User: The target is a predicted Fe-Mo cluster-binding protein of the NifX family, from Gammaproteobacteria: MKIAVTSQNRKTVTGHAGRCRRFWIYTVDGGEVADKTLLELSKEESFHDSDSNAPHPLDGVDVLLTGGMGPGLAQRMARKGTEAQVTSETDPDAAIKHYLDSRAG

The starting binder is a nanobody: QVQLVESGGGLVQAGGSLRLSCAASGRTFSTRGYGWFRQAPGKERDIVAAINTKLGSTYYADSVKGRFTISRDNAKNTVYLQMNSLKPEDTAVYYCNAIYKVSDDGGYGDSWGQGTQVTVSS

Predicted structure:
Amino acid sequence: MKIAVTSQNRKTVTGHAGRCRRFWIYTVDGGEVADKTLLELSKEESFHDSDSNAPHPLDGVDVLLTGGMGPGLAQRMARKGTEAQVTSETDPDAAIKHYLDSRAG
Amino acid sequence: QVQLVESGGGLVQAGGSLRLSCAASGRTFSTRGYGWFRQAPGKERDIVAAINTKLGSTYYADSVKGRFTISRDNAKNTVYLQMNSLKPEDTAVYYCNAIYKVSDDGGYGDSWGQGTQVTVSS
């Protein structure tokens, strides 16, 4: 399972997803984080500037966590079969832990 | 490729309920998600609800939250839309959609059913 977290400054969860170009990608195996890598998008690849009908670097992601998103992005994620959630956590690792804990219980 | 057949539409009075069904056949093992869309006369086709096949996560448009429920019976390859507290504004043709990943070379394909009419009278 792959989970993306918006993190434009690479340290905290970004409060918006549309123009965000940096994402922490967590690989989760058996309920545990196995890997964490940075994905950097070009400006044209941001959700705001990209064609919602075209292939996208985040298409392989199962879950998107972000500090905020508009209804258009929520619909885009739903159409691609990606779960999208807004998190109040400011630390990406905490956002992942909170998400995984909520699934387990 | 996935084939989709909707059923369960009809005429219902405001406040009533309907349950739509979407029978999926073909290469259903490759589906990533299913959705219900609706199109009212003179309007574009809008998403109503969706369900992810891997995680079971659901999405609902704000206009139907709390009234509509999407669900899936994996054994029957069937997706349902339970519509409660129906309003005249819910009148539309309802379409089932299946989303599948075409291959590793990117892109997603989808398949559409023929649609089923839902009419909610006042």
């Amino acid at each position: 399972m792959k989970i993306a977290v918006t993190s434009q400054n690479r340290k905290t969860v970004t409060g918006h997803a549309g123009r965000c170009r940096r994402f922490w990608i967590y690989t989760v195996d058996g309920g545990e984080v196995a890997d964490k890598t940075l994905l950097e998008l070009s400006k044209e690849e941001s959700f705001h500037d990209s064609d919602s009908n075209a292939p996208h670097p985040l298409d392989g992601v199962d879950v998107l966590l972000t500090g905020g998103m508009g209804p258009g992005l929520a619909q885009r994620m739903a159409r691609k079969g990606t779960e999208a959630q807004v998190t109040s956590e400011t630390d990406p690792d905490a956002a992942i832990k909170h998400y995984l804990d909520s699934r387990a219980g | 490729q996935v084939q989709l057949v909707e059923s369960g539409g009809g005429l219902v009075q405001a406040g009533g309920s309907l349950r739509l069904s979407c029978a999926a056949s073909g290469r259903t093992f490759s589906t990533r998600g299913y959705g219900w869309f609706r199109q009212a006369p003179g309007k574009e086709r809008d998403i109503v609800a969706a369900i992810n096949t891997k995680l079971g996560s659901t999405y609902y448009a704000d206009s139907v939250k709390g009234r509509f429920t999407i669900s899936r019976d994996n054994a029957k390859n069937t997706v349902y839309l339970q519509m409660n507290s129906l309003k005249p504004e819910d009148t539309a043709v309802y379409y089932c959609n299946a989303i599948y990943k075409v291959s590793d070379d990117g892109g997603y394909g989808d398949s559409w059913g023929q649609g089923t009419q839902v009419t909610v009278s006042s």

Where does it sit?

Expert: On a patch formed by the target's helix residues Ala74, Gln75 and Ala78 to Lys80, loop residues Asp59 to Asp62, Gly81 and Thr82, and strand residues Met1 and Glu83. All structures and outcomes here are computed predictions, unverified by measurement. Numbering runs sequentially along each chain, without an antibody scheme.

User: The first round is Tyr108→Asn in the binder's CDR3. The tyrosine lies against target Asp59 and Lys80 and hydrogen-bonds to the Asp59 backbone. Does this make a better binder?

Expert: No, a far worse one is predicted, with no reliable binding pose. Asparagine probably lacks the reach and broad surface of the ring.

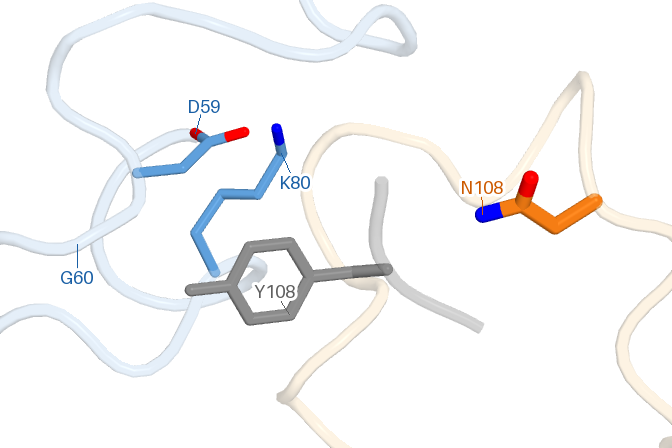
Tyr108→Asn, overlaid on the earlier pose near target Asp59 and Lys80, with the old side chain gray, the new one orange and target residues blue. Dashes in these pictures mark polar contacts in a single prediction; the description keeps to bonds found in a majority of the models.

User: In CDR2, Leu55 rests on target Met1 and Asp62, and Ser57 hydrogen-bonds to target Glu83. Do Leu55→Phe and Ser57→Thr together hold the target more firmly?

Expert: No, much less firmly in the prediction. The placement becomes uncertain, and either added bulk could be responsible.

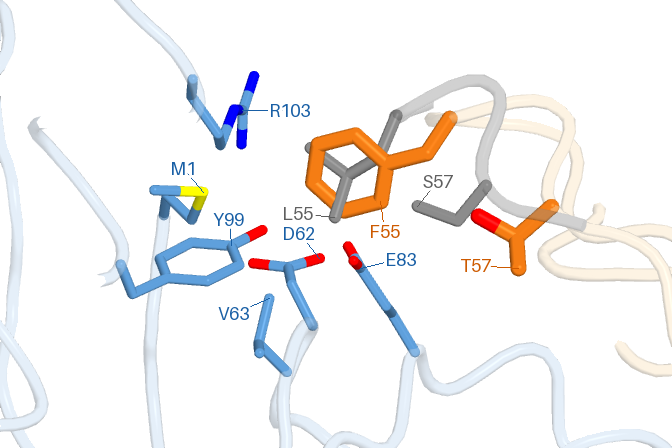
Leu55→Phe and Ser57→Thr beside target Met1, Asp62 and Glu83.

User: How does Leu55→Ala, at that Met1 and Asp62 contact, compare in affinity with the best design so far?

Expert: Its predicted affinity falls far short, and no dependable pose emerges. A lone methyl group probably leaves too little nonpolar surface against Met1.

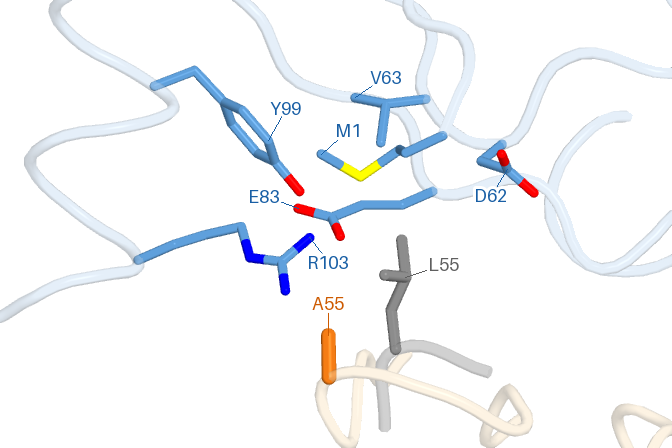
Leu55→Ala, overlaid on the earlier pose near target Met1 and Asp62.

User: Does Leu55→Tyr with Ser57→Asn, changing the contacts with target Met1, Asp62 and Glu83, improve the binder?

Expert: No, it is predicted to be far worse, without a settled pose. Both side chains grow and bring new polar groups to accommodate, but their effects can't be separated here.

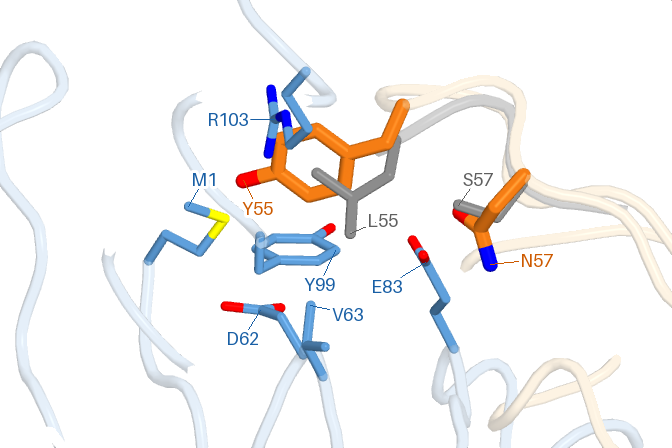
Leu55→Tyr and Ser57→Asn, overlaid on the earlier pose near target Met1, Asp62 and Glu83.

User: Ser103 in CDR3 has no lasting contact with the target. Does Ser103→Asp tighten binding?

Expert: No, modelled binding is much weaker and the pose uncertain. The contacts don't explain this, though the charge might alter the loop's shape.

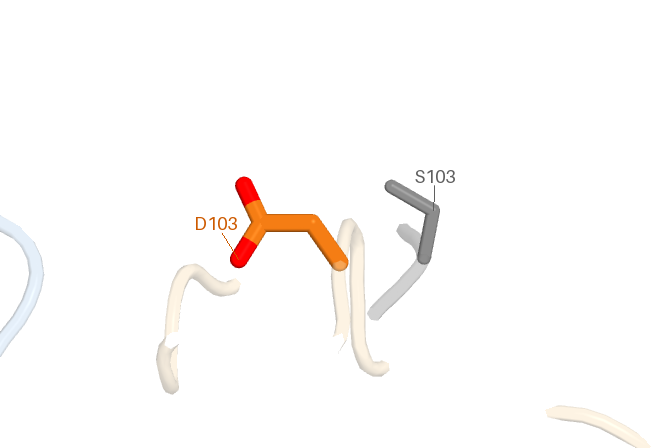
Ser103→Asp, with no target residue close enough to draw.

User: Ala50 in CDR2 grazes target Ala78, and Ile99 in CDR3 leans on target Arg79. How does Ala50→Phe with Ile99→His compare?

Expert: It falls short in predicted affinity, with no trustworthy pose. Phenylalanine may crowd the helix, or histidine may be a poor substitute for isoleucine's nonpolar contact.

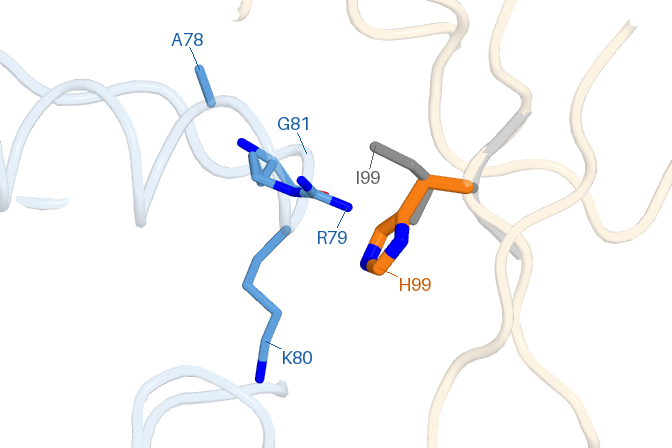
Ile99→His, overlaid on the earlier pose near target Arg79 and Lys80.

User: Does Ser57→Thr alone, at the hydrogen bond to target Glu83, make a better binder?

Expert: No, a worse one is predicted, and its placement is unclear. Threonine keeps the hydroxyl, but its methyl group may hinder the approach to Glu83. This edit could account for part of the second round's loss.

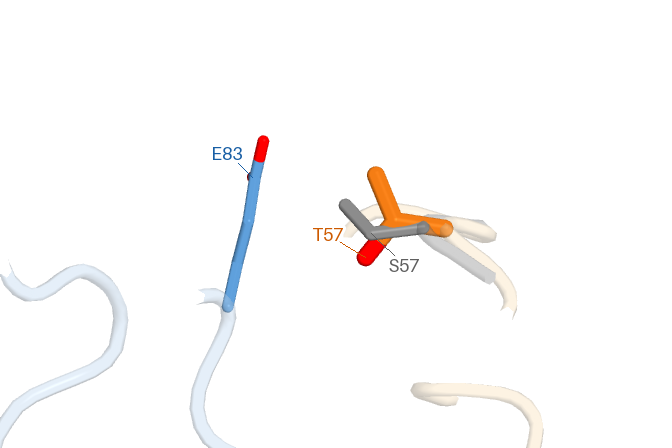
Ser57→Thr beside target Glu83.

User: Asp110 in CDR3 only brushes target Arg79. Is the target held more firmly with Asp110→Pro?

Expert: No, far less firmly according to the model, which finds no convincing pose. Proline restricts the backbone and removes an amide hydrogen, which may distort the base of CDR3.

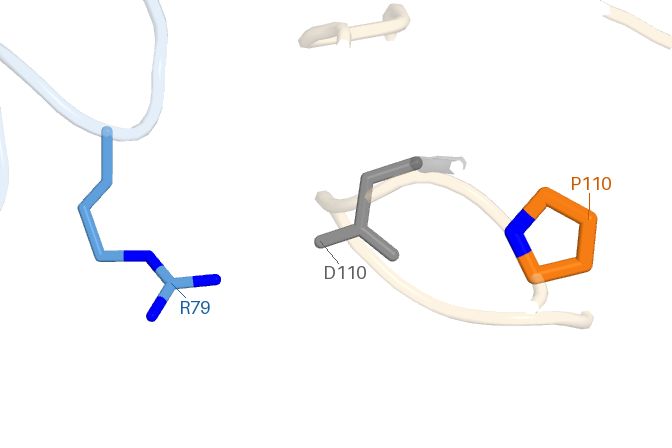
Asp110→Pro, overlaid on the earlier pose near target Arg79.

User: How does Ile99→Thr with Tyr108→Trp compare? The old residues touch target Arg79, and Asp59 and Lys80, respectively.

Expert: It falls well short in computed affinity and has no clear pose. Threonine offers less nonpolar surface, while tryptophan is bulkier than tyrosine and lacks its hydroxyl. Either could matter.

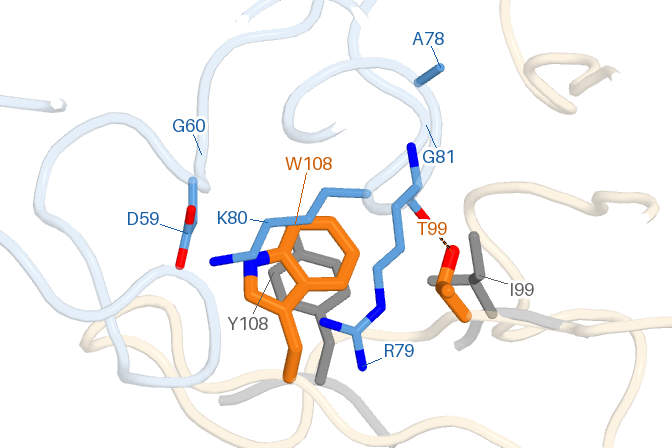
Ile99→Thr and Tyr108→Trp near target Asp59, Arg79 and Lys80.

User: Tyr59 in CDR2 lies along target Ala74, Gln75 and Ala78. Does Tyr59→Leu, with Leu55→Ser at the Met1 and Asp62 contact, improve things?

Expert: No, the prediction is far worse, with the pose unresolved. Both edits shrink a packing side chain, so lost surface is a plausible cause, though neither is isolated.

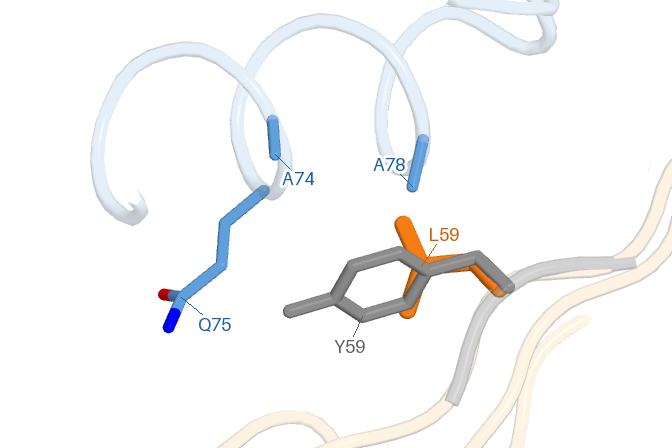
Tyr59→Leu, overlaid on the earlier pose near target Ala74, Gln75 and Ala78.

User: Does Ile99→Leu, against target Arg79, give a firmer hold?

Expert: No, the predicted hold is much weaker, and the binder has no reliable placement. The two residues are isomers, so shape seems to matter here beyond hydrophobicity.

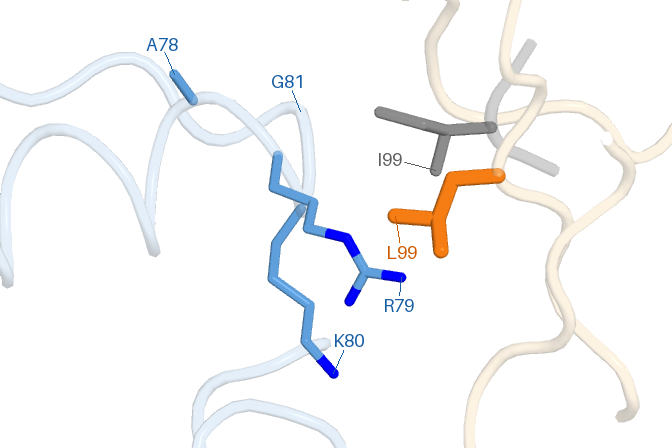
Ile99→Leu near target Arg79 and Lys80.

User: How does Leu55→Tyr by itself, over target Met1 and Asp62, compare with the best design so far?

Expert: It falls far short in the prediction, without a credible pose. Its hydroxyl may be awkward to bury there, although the contacts can't confirm that.

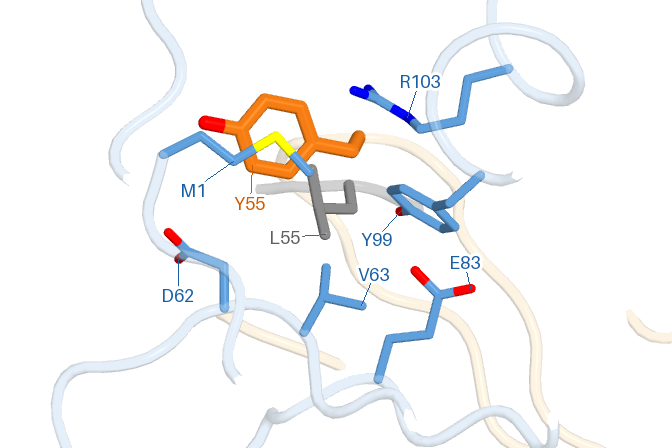
Leu55→Tyr near target Met1, Asp62 and Val63.

User: Arg32 in CDR1 touches target Gly81 and hydrogen-bonds to Thr82 and the backbones of Val61 and Lys80. Does Arg32→Asn make a better binder?

Expert: No, a far worse one is expected, with no definite pose. Arginine's long, charged side chain can donate hydrogen bonds in several directions, and asparagine probably cannot span that network.

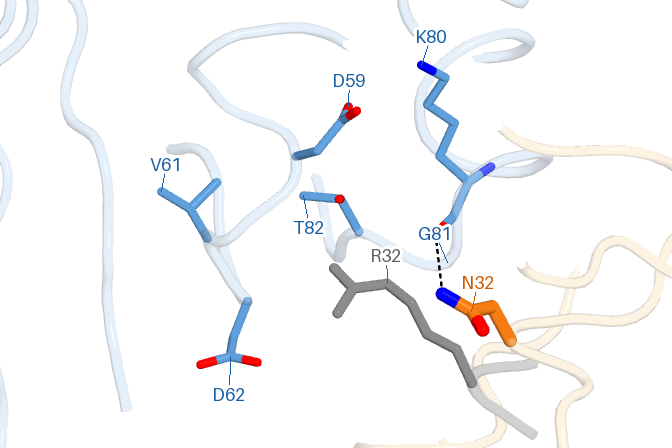
Arg32→Asn near target Val61, Lys80, Gly81 and Thr82.

User: Does Leu55→Thr strengthen binding where leucine meets target Met1 and Asp62?

Expert: No, predicted binding is much weaker, and the pose is in doubt. Like alanine, threonine is probably too short to cover this patch.

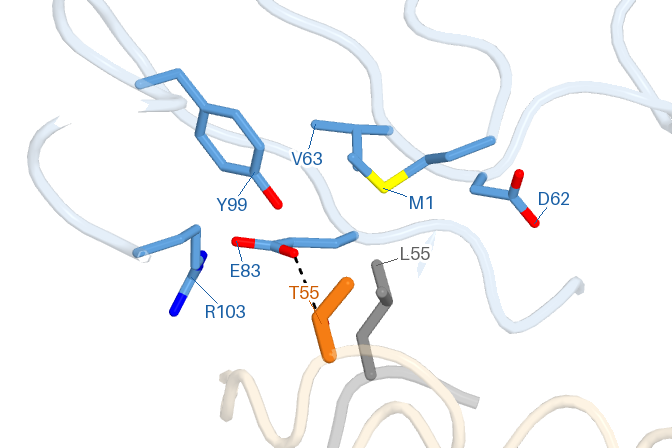
Leu55→Thr near target Met1 and Asp62.

User: How does Leu55→Phe with Ile99→Tyr compare? The leucine contacts target Met1 and Asp62, and the isoleucine target Arg79.

Expert: It outperforms the best design so far in predicted affinity, so both edits are carried forward, the first to be kept. Phe55 retains the target's Met1 and Asp62 and adds Val63, Glu83 and Arg103. The binder's Tyr99 rests on target Lys80 and hydrogen-bonds to Asp59. Its Ala50 now presses on target Ala78, while Tyr108 loses its bond to the Asp59 backbone.

The rings plausibly fill more of the interface, but neither earns the credit alone. Phe55 fared badly alongside Thr57, so its value may depend on the accompanying residues.

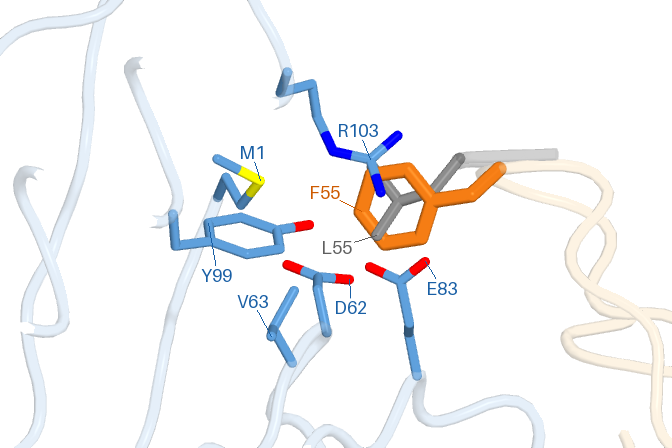
Leu55→Phe among target Met1, Asp62, Val63, Glu83 and Arg103.

User: In this design, the binder's Asp110 forms a salt bridge with target Arg79. Does Asp110→Thr make it a better binder?

Expert: Yes, it is predicted to, and the edit stays. Thr110 makes no persistent target contact, and Ser57 loses its hydrogen bond to target Glu83, so the contacts don't explain the gain. An exposed salt bridge can be worth little, and threonine may suit the backbone here in a way proline does not.

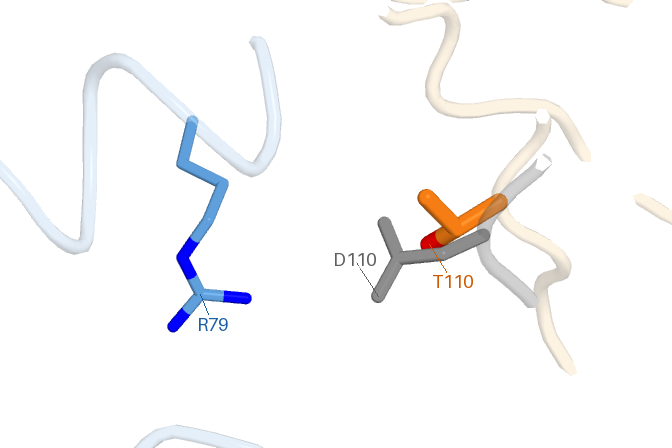
Asp110→Thr near target Arg79.

User: Gly33 in CDR1 just grazes target Gly81. Does Gly33→Ala leave the target bound more firmly?

Expert: Yes, more firmly in the model, and it is kept. Ala33 lightly touches target Ala78 through Gly81. Neighbouring Arg32 gains hydrogen bonds to the backbones of target Asp59 and Gly81 and settles against Gly81, while Ser57 packs less against Glu83. The methyl group may fill a small gap and steady the loop that presents Arg32.

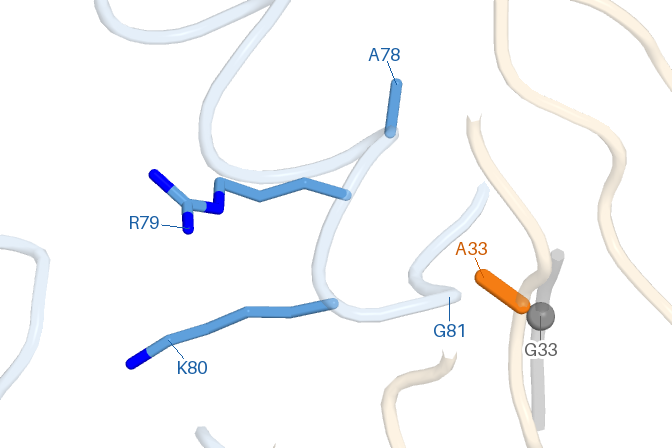
Gly33→Ala beside target Ala78, Arg79, Lys80 and Gly81.

User: Which design is best overall?

Expert: The one combining Gly33→Ala, Leu55→Phe, Ile99→Tyr and Asp110→Thr. It is predicted to bind far better than the starting nanobody, with a confidently modelled interface: QVQLVESGGGLVQAGGSLRLSCAASGRTFSTRAYGWFRQAPGKERDIVAAINTKFGSTYYADSVKGRFTISRDNAKNTVYLQMNSLKPEDTAVYYCNAYYKVSDDGGYGTSWGQGTQVTVSS

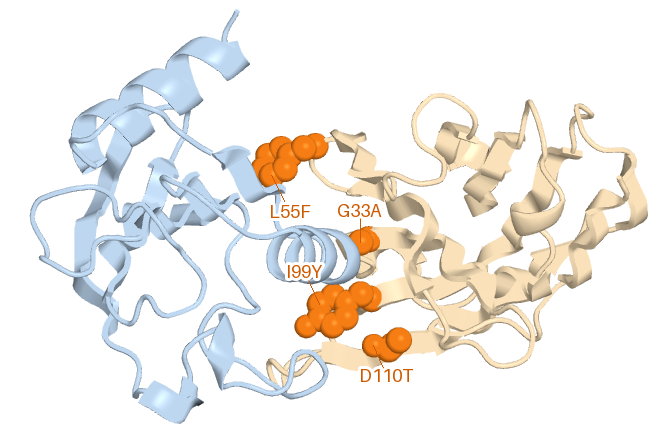
The final complex, with the target pale blue, the binder pale orange and side chains that differ from the start as orange spheres.

User: What does this target want from a binder?

Expert: The predictions favor a long hydrogen-bond donor at binder position 32, where arginine engages target Thr82 and the backbones of Asp59, Val61, Lys80 and Gly81, with a small alanine beside it at 33. They favor Phe55 over the target's Met1 patch together with Tyr99 against Lys80, and a small hydroxyl at 57, where serine bonds to Glu83 in the final model. That model keeps Tyr108 against target Asp59 but no longer shows Tyr99's hydrogen bond.

The binder's Phe37, Ile47, Ala50 and Tyr59 cover the target helix, Asn52 bonds to the Gly81 backbone, and Lys54 lies on Met1 and Asp62, though none of these is tested alone. At 110, threonine is preferred to a salt-bridging aspartate.

The predictions disfavor asparagine at 32 or 108, small residues or tyrosine at 55, threonine at 57, leucine at 99, aspartate at 103 and proline at 110. Those edits are all judged against the starting design and leave no reliable pose, so the reasons behind them remain inferences.